Scientist: How does a small protein grip a surface where oily side chains lie among lysines, glutamates and amides? That is the problem this site on dTDP-4-dehydrorhamnose 3,5-epimerase from Alphaproteobacteria poses for a 76-residue minibinder.

The target is: MTKNEFKSEIENLIISPLKQIIDERGKIMHMLKKDSEIFSSFGEIYFSTLNPGIIKGWHSHKKSVSNLSVIHGFVKLVIFDGRTKSKSKDKLQILNLSEVNYYLITIPPGVWYSFKNIAQEKTIIANCSTLQYDEKECLKMPINDPAIPFFW

The starting binder is: MKKKVVKEISKEKFEEIKEKLKEYDAEDAFIKEDAAIVVDKDDNIIAIQKQGKKYIVELTVDEEKLDEILKYLGLQ

Predicted structure:
């Protein structure tokens, strides 16, 4: 297993380096395979785009696991553990992610996340979740909510 | 205001920049054989990557710091 500079500081948050094959014509960016140890079930895959400087979040899920990867551009991802029984309760972790330092971020239920496009181009984030989208299972807080001790 | 610069560089320059980035004052750094990225507190980004047989440097940095960074990297 290849060590990387990103190590999880939040319980059940998994940070996995991803393979890409790059040549002068382009690249193949592997994300998630059925036989991966990360894979448990398939609910939905979708792509989020963000214009430069745009901030999204805070988001969390009651049951769904989010598998996120930055496939184009550059994102600052901020993760906050608000789970009352977590060993990492109240920890913040910041990850600067791009297609160059290409990772899969597996975010467990109950963990909050927000992200900002810090590139000068549109950023594309792929999300492959374990459950289909359900508005009642998605939780949101305003970017400036004082319950999360992080300021953009 | 951030400016983006993309340049193709030699393998020798790539290795030279990679060594410089190990000591760069950054909030976050990612250094490996074929790629390196640093991000500072102001979201200035210096990235280098091998892409096939080519080596690329990409900067996303404050306009007022661009000249300084280019000189630091030996690209100007």

Colleague: Nothing here is measured; the structures and outcomes are all predictions. The binder uses its strands, setting I37, V39 and I45 against the target's F74 and pairing acidic side chains with target lysines.

Scientist: The first trial is V39N, in the binder's third strand. What happens?

Colleague: The variant is less likely to bind, by the model. V39 rests against the target's F74 and N96, and with asparagine no reliable pose emerges. An amide probably loses its water here without finding good hydrogen-bond partners.

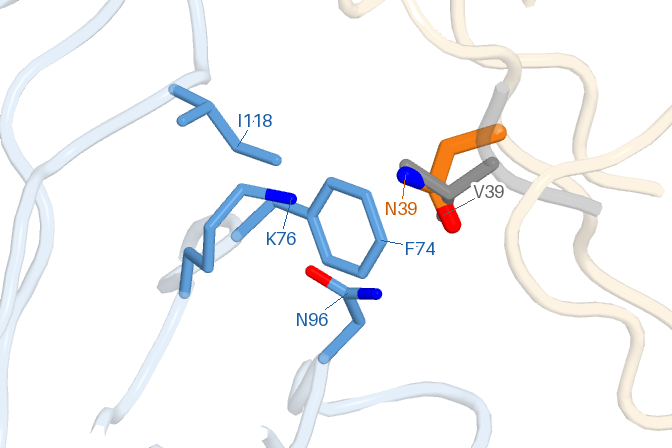
V39N near target F74, K76, N96 and I118, with the old side chain gray, the new one orange and target residues blue. Only one of the repeated predictions is pictured each time, with dashes for its possible hydrogen bonds; only those that persist from model to model count as bonds in the text.

Scientist: What about E27S in strand two together with D43S in strand four?

Colleague: That pair is predicted to impair binding severely. E27 forms a salt bridge with target K76, while D43 bridges to K76 and K116 and touches I118. With serines, the binder has no dependable placement. Leaving those lysines without acidic partners may be the cause, though neither mutation can be blamed individually.

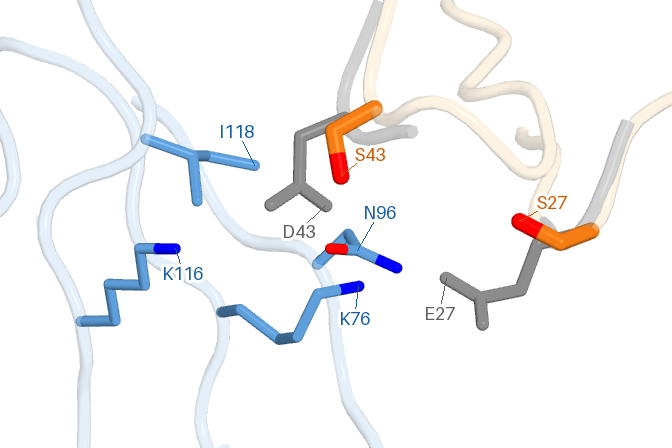
E27S and D43S overlaid on the earlier pose, near target K76, N96, K116 and I118.

Scientist: And K4M, in the first strand?

Colleague: The modelled interface deteriorates. Methionine lies against the target's Q120 but gives up the lysine's salt bridge to E121. The nonpolar contact apparently cannot replace the charge pair.

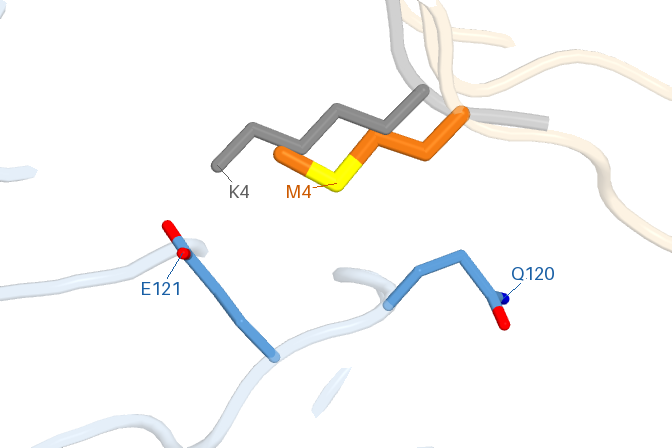
K4M beside target Q120 and E121.

Scientist: Suppose the charge at binder position 27 is reversed, with E27R.

Colleague: It is predicted to destabilize the complex greatly. Glutamate pairs with target K76, whereas the arginine variant finds no convincing pose. Repulsion from that lysine is a likely reason.

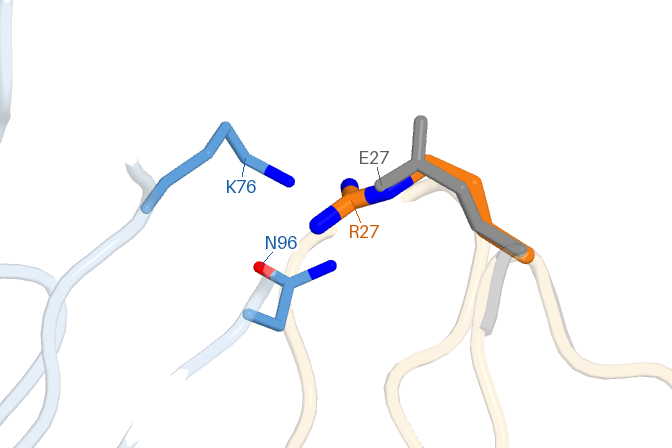
E27R overlaid on the earlier pose, near target K76 and N96.

Scientist: How does E27W do?

Colleague: It is about level by the score. Tryptophan makes no lasting target contact, so this position's bridge to K76 goes, as does binder D43's bridge to K116. Binder K53 gains contact with target E24, including a backbone hydrogen bond, which may compensate. E27 stays, but losing its charge seems more tolerable than reversing it.

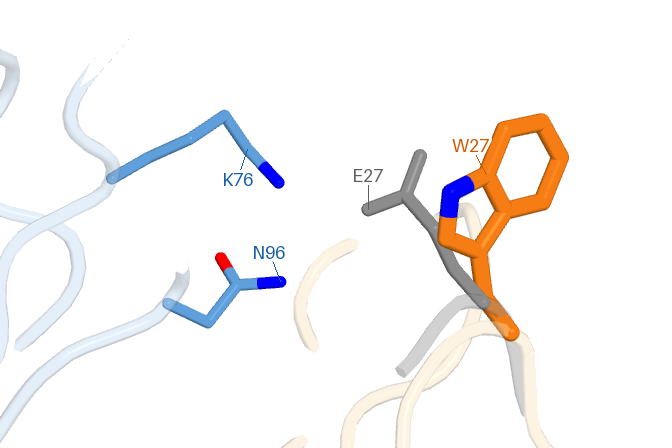
E27W near target K76 and N96.

Scientist: Next comes F30W with K32R, both in strand two.

Colleague: The modelled interface improves greatly, and this becomes the current lead. F30 touches the target's N101 and Y103 and has a backbone hydrogen bond to E5. W30 trades that bond for one to N4's backbone, extends the packing to F6 and V100, and hydrogen-bonds to Y103. R32 also bonds to Y103, where K32 had no regular partner. A broader ring and extra donors plausibly suit this partly aromatic, partly polar patch, but the credit belongs to the pair.

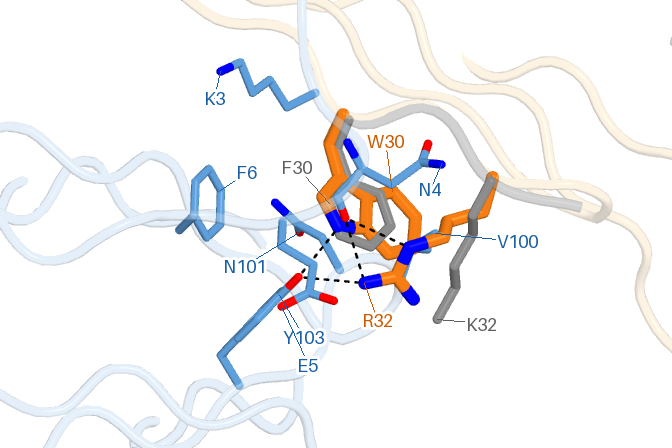
F30W and K32R among target K3, N4, E5, F6, V100, N101 and Y103.

Scientist: What does lengthening an acid with D43E do?

Colleague: Predicted binding is essentially unchanged, so D43 remains. Glutamate keeps the bridges to target K76 and K116 and the I118 contact, and also leans on K76. Elsewhere, binder E27 loses its K76 bridge and binder Q51 meets target I22. Either acid appears to serve.

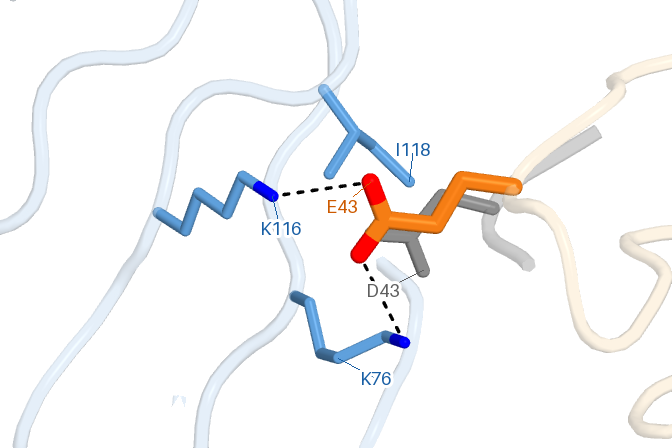
D43E near target K76, K116 and I118.

Scientist: And D28Q, back in strand two?

Colleague: This is predicted to stabilize the complex, and it joins the current lead. In the preceding design, D28 just hydrogen-bonds to target N96. Glutamine keeps that bond, reaches the backbone of I94 and N96, and rests against F6. Binder E27 also gains contact with I94 and a bond to N96. Glutamine is longer and can donate as well as accept hydrogen bonds, which probably suits exposed strand backbone.

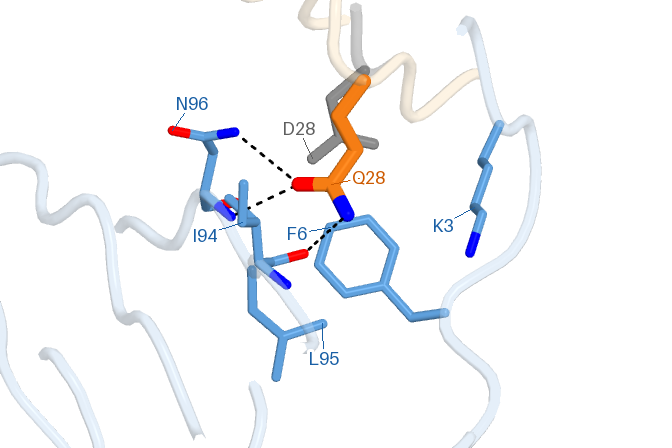
D28Q among target K3, F6, I94, L95 and N96.

Scientist: What if A29Q, in strand two, is combined with D43I?

Colleague: That design is far less likely to bind, by the model. A29 only grazes the target's K3, N4 and F6, while D43 engages K76, K116 and I118. The variant has no trustworthy pose. Putting a hydrocarbon beside the lysines is a plausible cause, but the glutamine may contribute too.

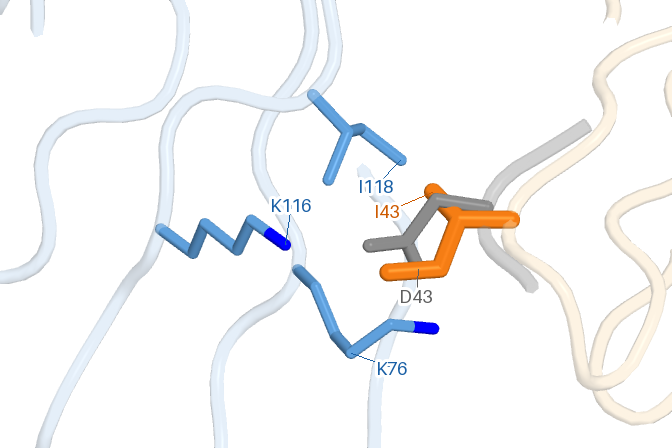
D43I overlaid on the earlier pose, near target K76, K116 and I118.

Scientist: How about A29K with R32I?

Colleague: It is inferior to the current lead by the score. K29 finds no stable partner, and I32 touches target T2 but cannot make arginine's hydrogen bond to Y103. Binder Q28 gains packing on N96, yet it and E27 lose their hold on I94. Either mutation could be unsettling the strand.

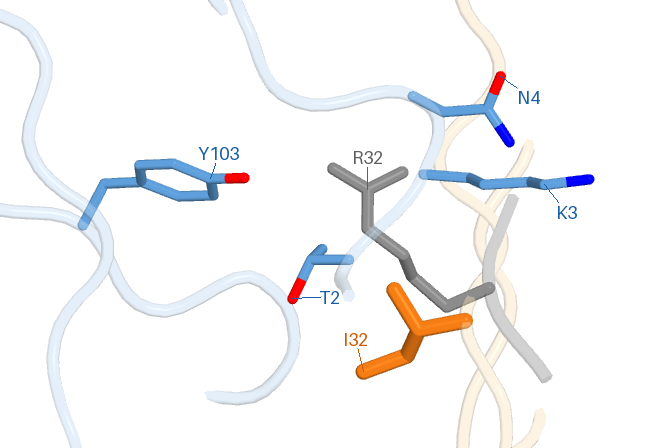
R32I near target T2, K3, N4 and Y103.

Scientist: And two leucines, K2L in strand one and A29L?

Colleague: Together they are predicted to impair binding. L2 lies against target Q120 as lysine does, and L29 loses even alanine's faint contacts. Binder T60 leaves Q120, and Q28 again gains packing on N96 while losing its bond to I94's backbone. That recurrence suggests a larger residue at 29 disturbs its neighbor, though no trial changes 29 alone.

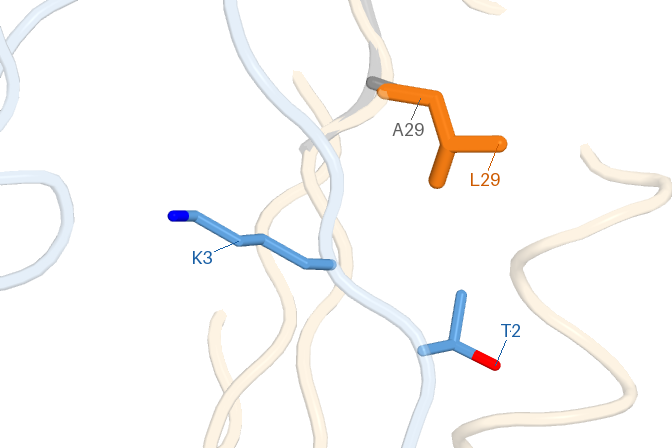
A29L near target T2 and K3.

Scientist: K4R keeps the positive charge. How does it fare?

Colleague: The modelled interface deteriorates. Arginine retains the bridge to target E121 and adds contact with Q120, so the local contacts don't explain it. Farther off, binder E58 comes near the like-charged E121, E27 loses I94 and N96, and D43 loses K116. The binder may be shifting to fit the larger group.

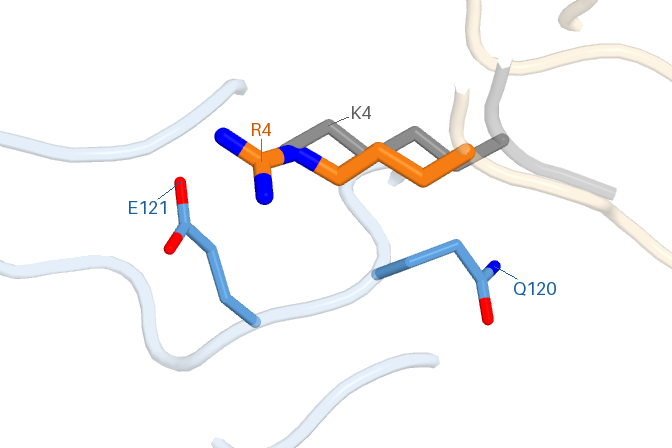
K4R beside target Q120 and E121.

Scientist: What about A47L, in strand four?

Colleague: Leucine is predicted to improve binding and is carried into the current lead. Alanine makes no persistent target contact, but L47 reaches the target's V100, while binder Q49 loses its contact there. A branched hydrocarbon is probably a better neighbor for valine than an amide is.

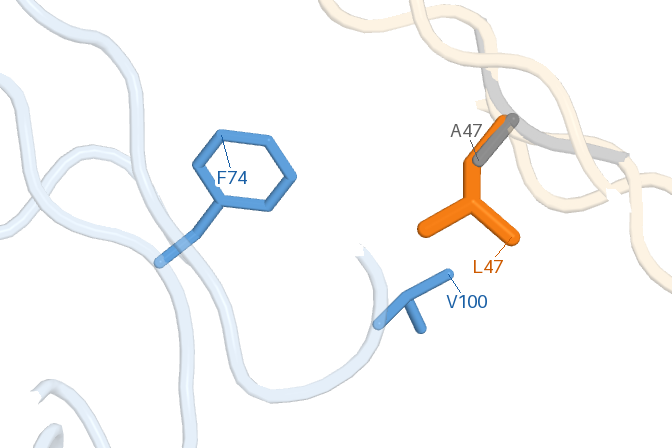
A47L near target F74 and V100.

Scientist: Then W30T, with T60L in strand five?

Colleague: The result is markedly inferior by the score. T30 touches and hydrogen-bonds to target N101 but gives up tryptophan's contacts with F6, V100 and Y103. Binder R32 switches from Y103 to V100's backbone. L60 adds target A119 to threonine's Q120 contact, while binder K2 leaves Q120. Losing the large ring seems the likelier cause, although the mutations are not separated.

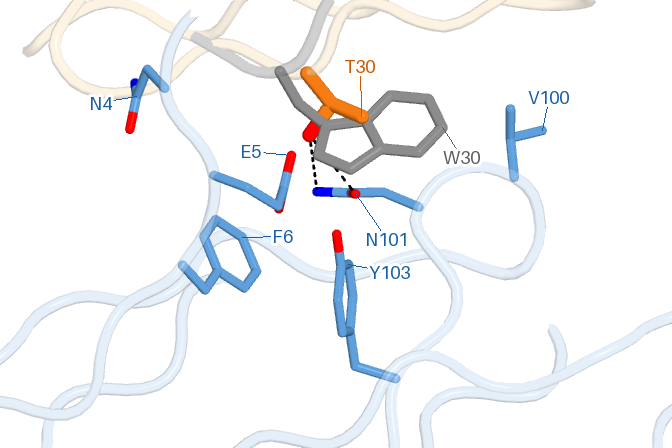
W30T among target N4, E5, F6, V100, N101 and Y103.

Scientist: What happens with K2Q and W30F?

Colleague: The pair is predicted to destabilize the complex. Q2 hydrogen-bonds to target Q120, where lysine simply packs. F30 keeps touching N101 and Y103 but misses F6 and V100, and neither it nor binder R32 hydrogen-bonds to Y103. This fits a preference for tryptophan's size and ring NH, though K2Q may share the blame.

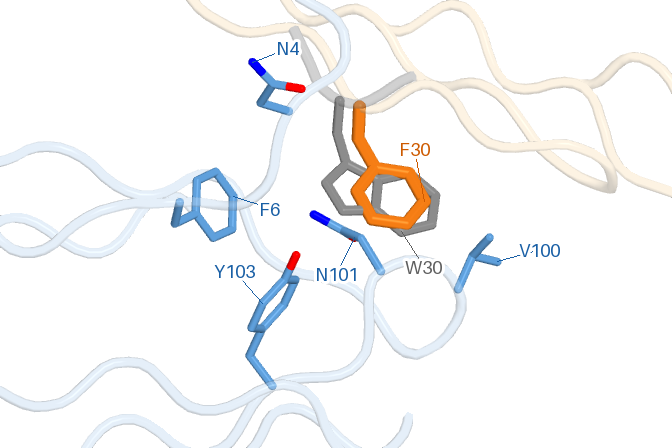
W30F among target N4, F6, V100, N101 and Y103.

Scientist: And the isomer swap I45L, in strand four?

Colleague: It is less likely to bind, by the model. Isoleucine spans the target's F74 and I118, whereas leucine keeps only F74, leaving binder V39 to pick up I118. Shape presumably matters here, and isoleucine's branching near the backbone also tends to suit strands.

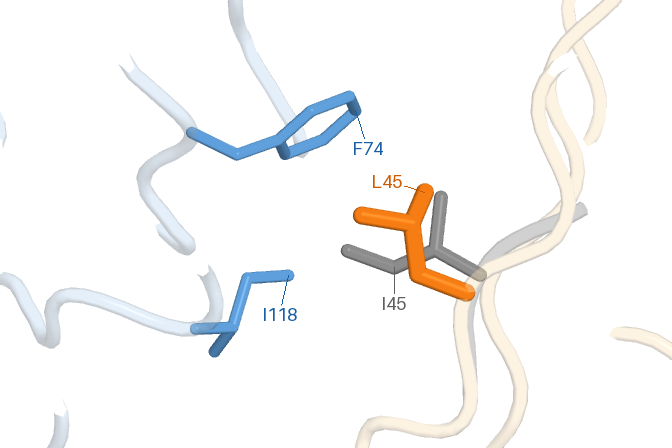
I45L beside target F74 and I118.

Scientist: Which design comes out best overall?

Colleague: The one carrying D28Q, F30W, K32R and A47L. It is far superior to the start by the score, and its interface is predicted with confidence.

Its sequence is: MKKKVVKEISKEKFEEIKEKLKEYDAEQAWIREDAAIVVDKDDNIILIQKQGKKYIVELTVDEEKLDEILKYLGLQ

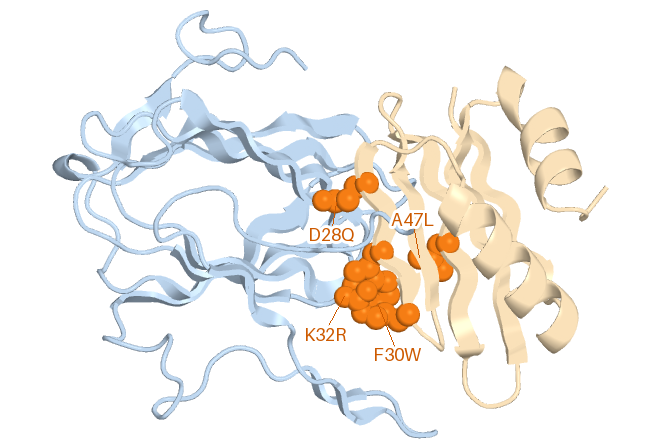
The final complex, with the target pale blue, the binder pale orange and side chains that differ from the start as orange spheres.

Scientist: So what does this target want from a binder?

Colleague: The predictions favor well-fitted nonpolar side chains, the binder's I37, V39, I45 and L47, over the target's F74, V100 and I118. In strand two, they favor glutamine at 28 for the backbone of target I94 and N96, and tryptophan at 30 with arginine at 32 for the patch around F6 and Y103. They also favor an acid at 43 facing target K76 and K116, and lysine at 4 facing E121.

They disfavor a positive charge at binder position 27, asparagine at 39, leucine at 45, and methionine or arginine at 4. Enlarging 29, shrinking 30 and removing the acid at 43 also look risky, though that evidence comes only from paired mutations.